# Reading an antibody interface with primosomal replication protein N

The starting design is an antibody Fv, with heavy (HC) and light (LC) chains, modelled against primosomal replication protein N from a gammaproteobacterium.

Target: MVVNPGNGGQPDNQLVLTGQLLKSAEVRTTPAGIPIARFVIAHQSRRSEAGQVRDVECRMSVVASGQALSAAVRQQPPGTWLKVTGFLSRAGYRAPDLRVALHALKIETVEIPVE

Starting design: VH: EVQLQQSGPELVQPGASVKISCKTSGYNLKNFIMHWVKQSHGKSLEWIGGIKTHTGKTSYKQSFKDKATLTVDKSSSTAYMELNSLTSEDSAVYYCATLRFLYWGQGTLVTVSA VL: DILLTQSPAILSVSPGERVSFSCRASQSIDDKLHWFQQRINGSPRLLIEYADELESGIPSRFSGSGSGTDFTLTINSVESEDIADYYCQQRSWDRATFGSGTKLEIK

Predicted structure:
Amino acid sequence: MVVNPGNGGQPDNQLVLTGQLLKSAEVRTTPAGIPIARFVIAHQSRRSEAGQVRDVECRMSVVASGQALSAAVRQQPPGTWLKVTGFLSRAGYRAPDLRVALHALKIETVEIPVE
Amino acid sequence: EVQLQQSGPELVQPGASVKISCKTSGYNLKNFIMHWVKQSHGKSLEWIGGIKTHTGKTSYKQSFKDKATLTVDKSSSTAYMELNSLTSEDSAVYYCATLRFLYWGQGTLVTVSA
Amino acid sequence: DILLTQSPAILSVSPGERVSFSCRASQSIDDKLHWFQQRINGSPRLLIEYADELESGIPSRFSGSGSGTDFTLTINSVESEDIADYYCQQRSWDRATFGSGTKLEIK
């Protein structure tokens, strides 16, 4: 595998997911004073896959570390639509098989008109 | 915290209409669905329909299409269901629910008859 | 529309027993089956989404399994507070269907 120089020499790991905040984010502070927000977004869309249109749904655990990112979500009520850009990492040391979390690099509130 | 507060019980005569309210607080009223569910005494839950709060667009179970009308007032954060031409078969508890059925109102009892 | 059939209609067990609730869909719904609890005089409460994903705040004695058409809710050690009706649900963005329900009684 060739590592792209434009990504600081690291392989690609990027996810953009838009979903609805289900519950207020849980914010905890590390011993070093760094806030970490944890929350879940619920994604829904319709996608064409192998010629078939289907409803696509998932819940994604999100980790937002640092003052700026945690503050961006802390004040948001449940029901807010968030566009999260970041990378995937294993959810935890003893997490079930293949469970991942989305580690946020950017969080935006978005307006999603539903047709 | 998210709350769905429904209007109080209704005792109504056959042929009348009733309008049930579901006032929301503690969450963002943008671009989600408010669902309505009927539960007759001794019977299971029955989905009536849903309304998209941003657009006002509705979807109904076919059996309720001519019975129920769903609306939303974004300025007051309140969803409404109107039931028309009431019969004894409409006697039930009616619930509102939202955010993937994670949050439910307390239910509104509608009794049709003397 | 998809029909959800729950069995049995009534389960009667002693405290501490393991109990299982069955839900069968009339056609495959992958893992898109959800479980609700409704205590007497209460509103339904979401327990499990997507067959096996336990909601936060729900006791770990609850679990779910299944895919396709056959789904099971399990309480591994029943407590008196678990006296309730249990419903399965299938939904999409514009429709929902509930099962017929199973009543749990404690002897």
């Amino acid at each position: 595998m060739v590592v792209n120089p434009g990504n600081g020499g690291q392989p690609d790991n990027q996810l953009v997911l838009t979903g609805q905040l289900l519950k207020s984010a849980e914010v905890r502070t590390t011993p070093a004073g760094i806030p970490i927000a944890r929350f879940v977004i619920a994604h829904q869309s319709r996608r064409s896959e192998a010629g078939q249109v289907r409803d696509v749904e998932c819940r994604m655990s999100v980790v937002a570390s640092g003052q700026a990112l945690s503050a961006a979500v802390r004040q948001q009520p449940p029901g807010t639509w968030l566009k999260v850009t970041g990378f995937l990492s294993r959810a935890g040391y003893r997490a079930p098989d293949l469970r991942v979390a989305l580690h946020a690099l950017k969080i935006e509130t978005v307006e999603i008109p539903v047709e | 915290e998210v709350q769905l507060q429904q209007s109080g019980p209704e005792l109504v005569q056959p042929g009348a209409s009733v309008k049930i309210s579901c006032k929301t607080s503690g969450y963002n009223l943008k671009n989600f669905i408010m669902h309505w569910v009927k539960q007759s005494h001794g019977k299971s839950l029955e989905w009536i329909g849903g309304i998209k709060t941003h657009t006002g667009k509705t979807s109904y179970k076919q059996s309720f299409k001519d019975k129920a009308t769903l609306t939303v007032d974004k300025s007051s954060s309140t969803a409404y269901m109107e039931l028309n031409s009431l019969t004894s078969e409409d006697s039930a508890v009616y619930y509102c629910a939202t955010l993937r059925f994670l949050y439910w109102g307390q239910g509104t009892l509608v009794t049709v008859s003397a | 529309d998809i029909l959800l059939t729950q069995s049995p209609a009534i389960l009667s067990v002693s405290p501490g027993e393991r109990v299982s609730f069955s839900c069968r869909a009339s056609q495959s719904i992958d893992d898109k089956l959800h479980w609700f609890q409704q205590r007497i005089n209460g509103s339904p409460r979401l327990l499990i989404e997507y067959a096996d994903e336990l909601e936060s705040g729900i006791p770990s004695r609850f679990s779910g399994s299944g895919s396709g058409t056959d789904f099971t809710l399990t309480i591994n050690s029943v407590e008196s507070e678990d006296i309730a009706d249990y419903y399965c649900q299938q939904r999409s963005w514009d429709r929902a269907t509930f099962g017929s329900g199973t009543k749990l009684e404690i002897k």

Numbering runs sequentially along each chain. HC CDR-H3 lies across target Q20, L22, K23, A42, P78 and G79, while CDR-H1 reaches target P78, W81 and E111. LC CDR-L2 meets target K23, E57 and R59.

All structures and binding outcomes here come from computation, not experiment. Each trial modifies the incumbent, the best design so far, and only improvements carry forward.

## Trial 1

Imagine the starting design with HC L102→I. How would predicted affinity compare?

It is roughly unchanged. In CDR-H3, leucine packs against target L22 and K23, whereas isoleucine keeps only L22. That hydrophobic contact may suffice.

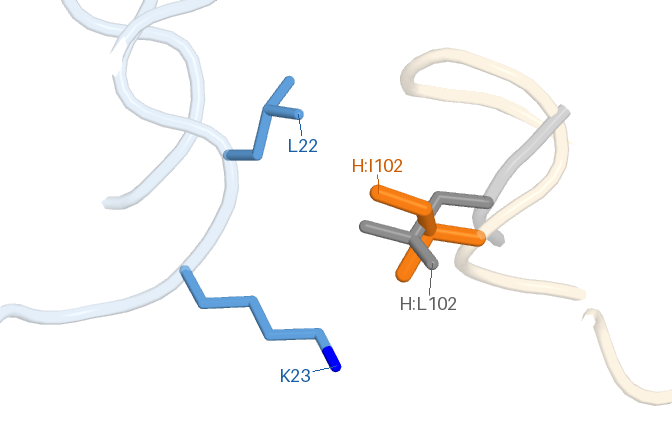
HC L102→I beside target L22 and K23, with the old side chain gray, the new one orange and target residues blue. Only one of the repeated predictions is pictured each time, with dashes for its possible hydrogen bonds; only those that persist from model to model count as bonds in the text.

## Trial 2

Consider HC L99→F. Does it raise, lower or preserve predicted binding?

It lowers it sharply. This CDR-H3 leucine rests on target Q20, P78 and G79; with phenylalanine, the complex cannot be modelled reliably. The ring is probably too bulky so near the target backbone.

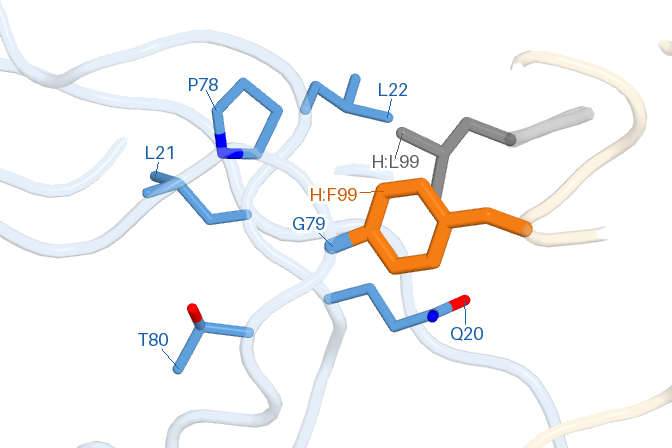
HC L99→F near target Q20, L22, P78 and G79.

## Trial 3

Suppose HC F32→L and L99→I were present. Would the model predict a poorer binder?

No, one about as good. HC position 32, in CDR-H1, only grazes the target either way. Isoleucine keeps target P78 and G79 but loses Q20, suggesting that another aliphatic side chain can fit.

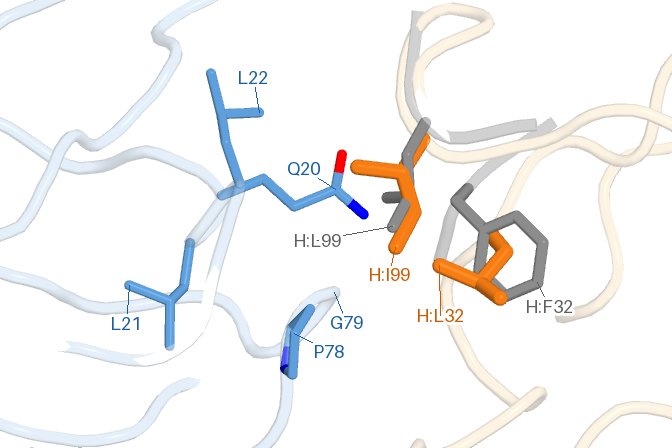
HC F32→L and L99→I near target Q20, P78 and G79.

## Trial 4

Might HC T55→M with K57→L weaken predicted binding?

Yes, it is weaker. The original CDR-H2 residues merely brush target V114 and E115, and the more hydrophobic pair yields no dependable pose. Such faint contacts do not explain the loss.

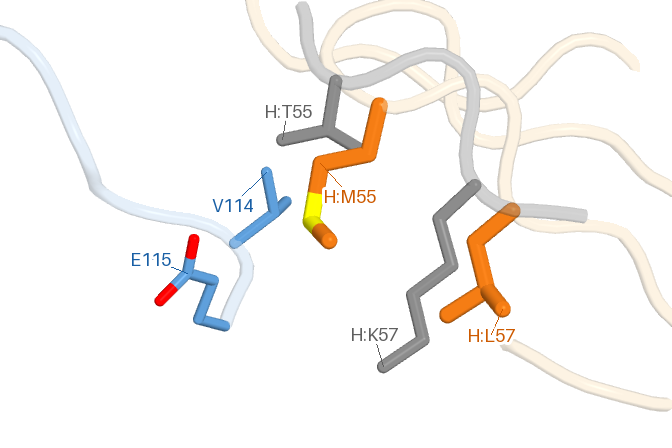
HC T55→M and K57→L beside target V114 and E115.

## Trial 5

Imagine a version differing only by HC N28→G and LC W93→M. How would computed affinity compare?

It is higher, making this the incumbent. In CDR-L3, tryptophan skims target Q44, R46 and D55, while flexible methionine packs on Q44. In CDR-H1, glycine loses a backbone hydrogen bond to target P78, but HC Y27 gains target P77. Either replacement could be responsible.

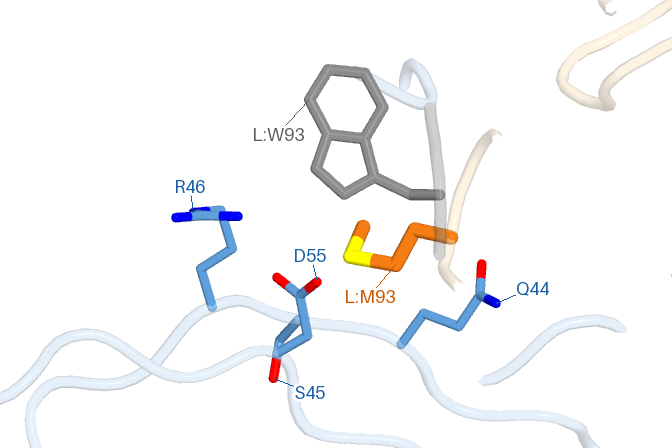
LC W93→M near target Q44, R46 and D55.

## Trial 6

Consider HC L102→R with LC Y50→R. What happens to predicted binding?

It drops steeply, and no credible pose emerges. The leucine packs on target L22 and K23; the CDR-L2 tyrosine hydrogen-bonds to target E57 and lies against E57 and R59. Either arginine could be repelled by the nearby positive charges.

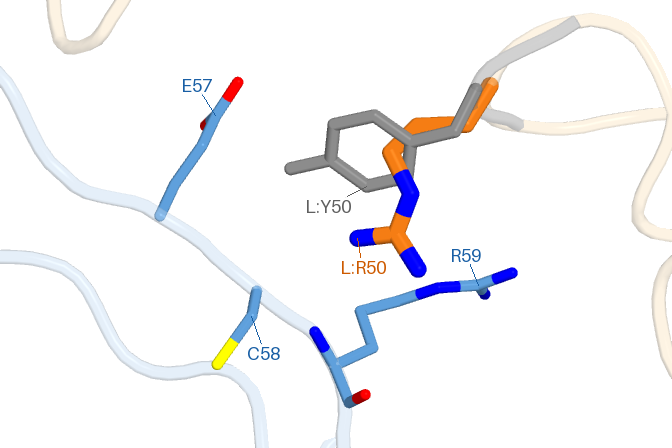
LC Y50→R beside target E57 and R59.

## Trial 7

Suppose HC R100→Y were present. Would the expected binding be poorer?

No, far better, and this becomes the incumbent. The CDR-H3 arginine packs only on target A42, while tyrosine covers L22, A42 and Q44 and hydrogen-bonds to Q20. A neutral ring seems to suit this partly hydrophobic patch, even though LC E53 loses its salt bridge to target R59.

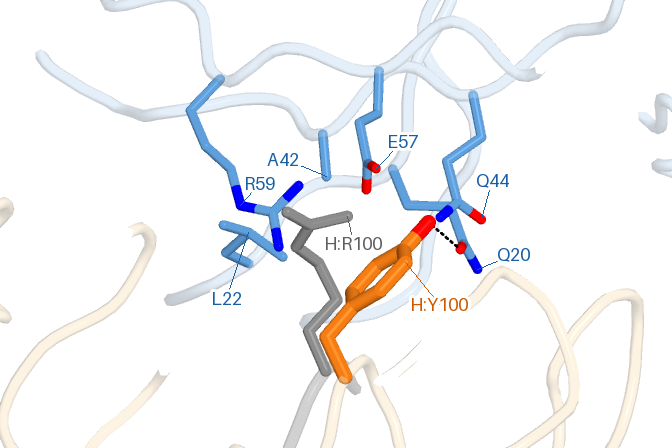
HC R100→Y among target Q20, L22, A42 and Q44.

## Trial 8

Could HC N31→W make this a weaker binder in the model?

Not weaker, just equivalent. Both CDR-H1 residues form a backbone hydrogen bond with target Q20. Tryptophan adds packing on target W81, to no evident benefit.

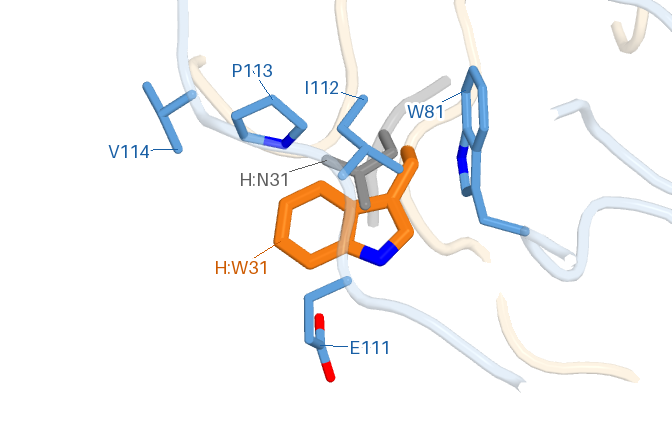
HC N31→W near target W81 and P113.

## Trial 9

Imagine the incumbent with HC Y27→L and L99→Y. How would predicted affinity compare?

It is much lower, with no trustworthy pose. In the incumbent, HC Y27 grazes target P77 and P78, while HC L99 nestles against target Q20, L22, P78 and G79. Crowding by a ring again seems likely, though the CDR-H1 replacement may contribute.

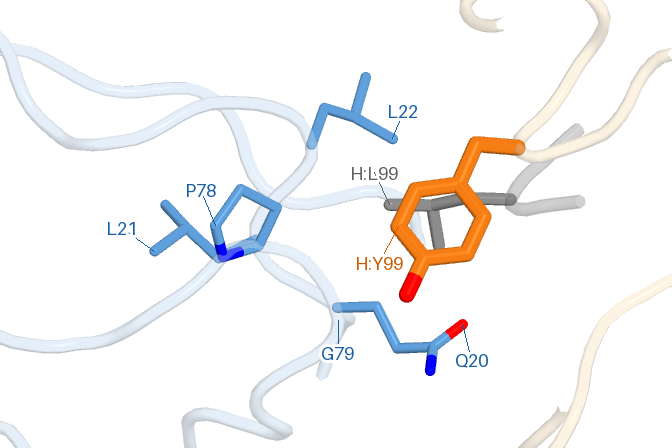
HC L99→Y near target Q20, L22, P78 and G79.

## Trial 10

Consider LC E55→D. Does it raise, lower or preserve computed binding?

It raises it, giving a new incumbent. The CDR-L2 glutamate hardly reaches target K23, whereas aspartate forms a salt bridge. The charge is identical, so the shorter side chain presumably positions it better.

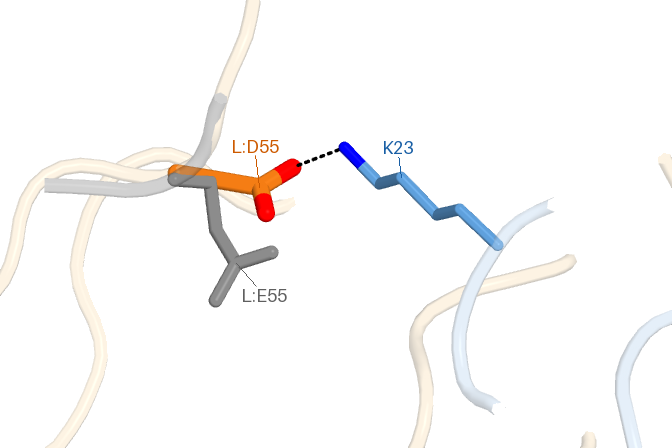
LC E55→D beside target K23.

## Trial 11

Suppose HC L99→F and Y100→H were present. Would predicted binding suffer?

Yes, severely. Phenylalanine keeps target P78 and G79 but loses Q20 and L22. Histidine keeps target L22 and Q44 and gains R59, but gives up A42 and the Q20 hydrogen bond. Phenylalanine alone was already very unfavorable, so histidine's share is unclear.

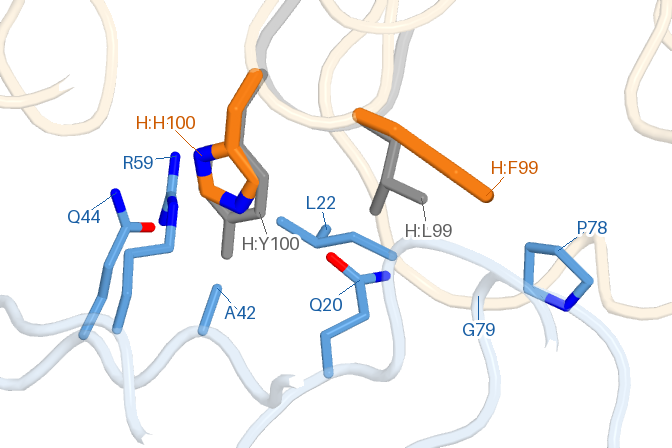
HC L99→F and Y100→H among target Q20, L22, A42, Q44 and P78.

## Trial 12

Might HC L29→G with T53→A weaken modelled binding?

It is stronger, in fact, and becomes the incumbent. Neither position, in CDR-H1 and CDR-H2 respectively, holds a stable target contact before or after. However, HC Y27 now hydrogen-bonds to target Q20 and packs on G79, and HC G28 makes a backbone hydrogen bond with target P78, while HC N31 lets go. The smaller residues may allow CDR-H1 to resettle.

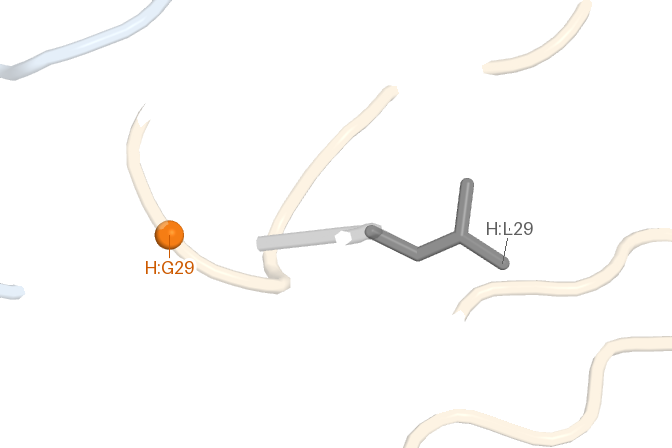
HC L29→G, with the old binder overlaid on the new pose and no target residue near enough to draw.

## Trial 13

Imagine adding HC G28→S and LC M93→S. How would expected affinity compare?

It is lower. HC S28 keeps the backbone bond to target P78 and adds packing on G79 and T80, but HC Y27 loses its bond to target Q20. LC S93 gives up methionine's packing on target D55 and only brushes Q44. Either loss could matter.

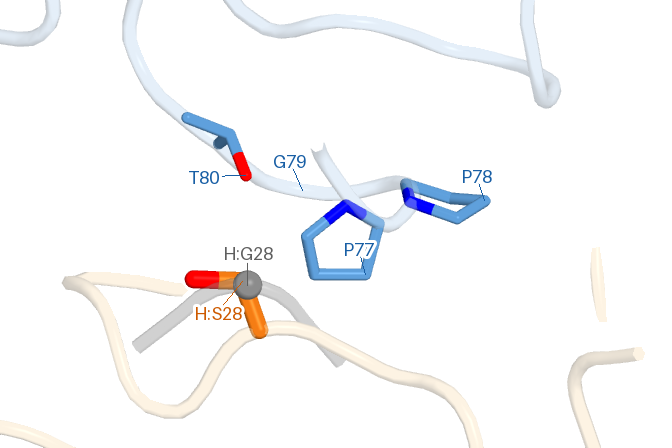
HC G28→S near target P78, G79 and T80.

## Trial 14

Consider LC M93→I with D94→S. What happens to predicted binding?

It is preserved. Isoleucine packs on target Q44 instead of D55, and LC position 94 has no lasting contact either way. Another sizeable aliphatic residue apparently serves at this CDR-L3 site.

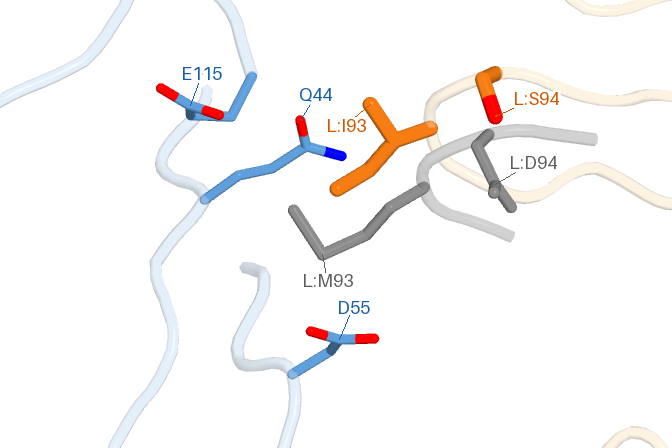
LC M93→I and D94→S near target Q44 and D55.

## Trial 15

Suppose HC Y103→E and LC D55→G were present. Would the model predict a poorer binder?

Yes, a far poorer one. Glutamate loses the tyrosine's hydrogen bond to the target L22 backbone and its packing on P78. Glycine removes the salt bridge to target K23. Both losses plausibly contribute, but they cannot be separated.

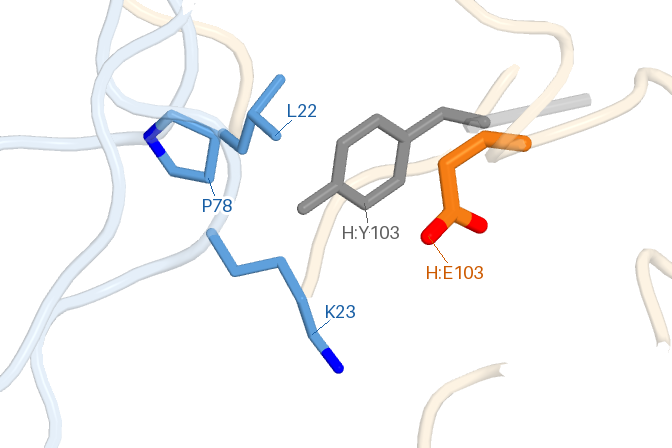
HC Y103→E near target L22, K23 and P78.

## Trial 16

Could HC Y100→F weaken predicted binding?

No, it stays comparable. Phenylalanine retains the packing on target L22, A42 and Q44 without tyrosine's hydrogen bond, which in this incumbent goes to Q44. The ring therefore seems more important than the hydroxyl.

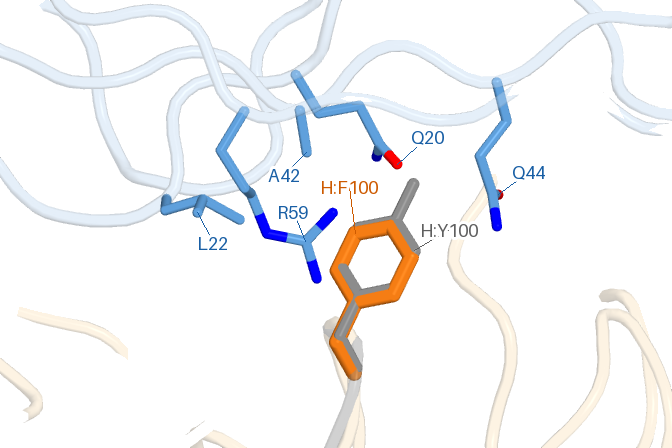
HC Y100→F among target L22, A42 and Q44.

## Trial 17

Imagine a version differing only by LC K32→Y. How would computed affinity compare?

It is about the same. The CDR-L1 lysine packs against target E57 and forms a salt bridge with it, while tyrosine scarcely reaches it. This charge pair appears dispensable.

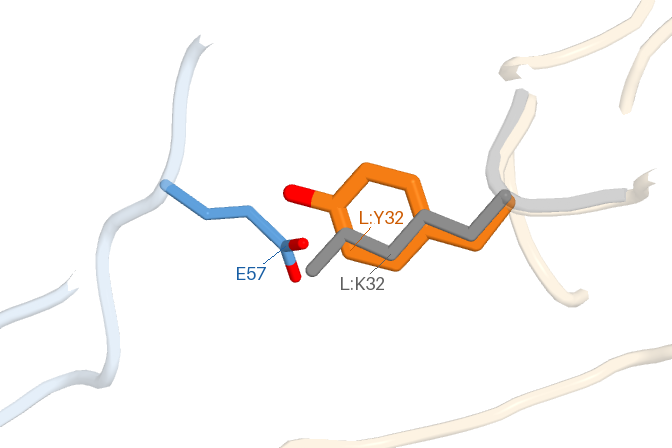
LC K32→Y beside target E57.

## What this target wants

The best design comes from trial 12 and carries HC N28→G, L29→G, T53→A and R100→Y, plus LC E55→D and W93→M. It is predicted to bind far better than the starting design, with a confidently modelled interface.

Final design: VH: EVQLQQSGPELVQPGASVKISCKTSGYGGKNFIMHWVKQSHGKSLEWIGGIKAHTGKTSYKQSFKDKATLTVDKSSSTAYMELNSLTSEDSAVYYCATLYFLYWGQGTLVTVSA VL: DILLTQSPAILSVSPGERVSFSCRASQSIDDKLHWFQQRINGSPRLLIEYADELDSGIPSRFSGSGSGTDFTLTINSVESEDIADYYCQQRSMDRATFGSGTKLEIK

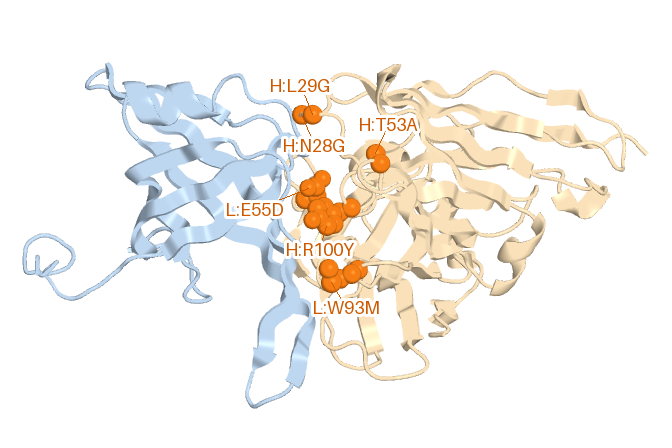
The final complex, with the target pale blue, the binder pale orange and side chains differing from the start as orange spheres.

The predictions favor a CDR-H3 core around target L22 and P78: leucine or isoleucine at HC 99 and 102, and tyrosine or phenylalanine at HC 100. They also favor aspartate at LC 55, facing target K23.

Evidence from paired replacements is less direct. It supports keeping HC Y103 against target L22 and P78, LC Y50 against target E57 and R59, methionine or isoleucine at LC 93, and small residues at HC 28, 29 and 53.

Above all, the predictions disfavor aromatic rings at HC 99. They also argue against paired arginines at HC 102 and LC 50, paired hydrophobic residues at HC 55 and 57, and losing HC Y103 and LC D55 together.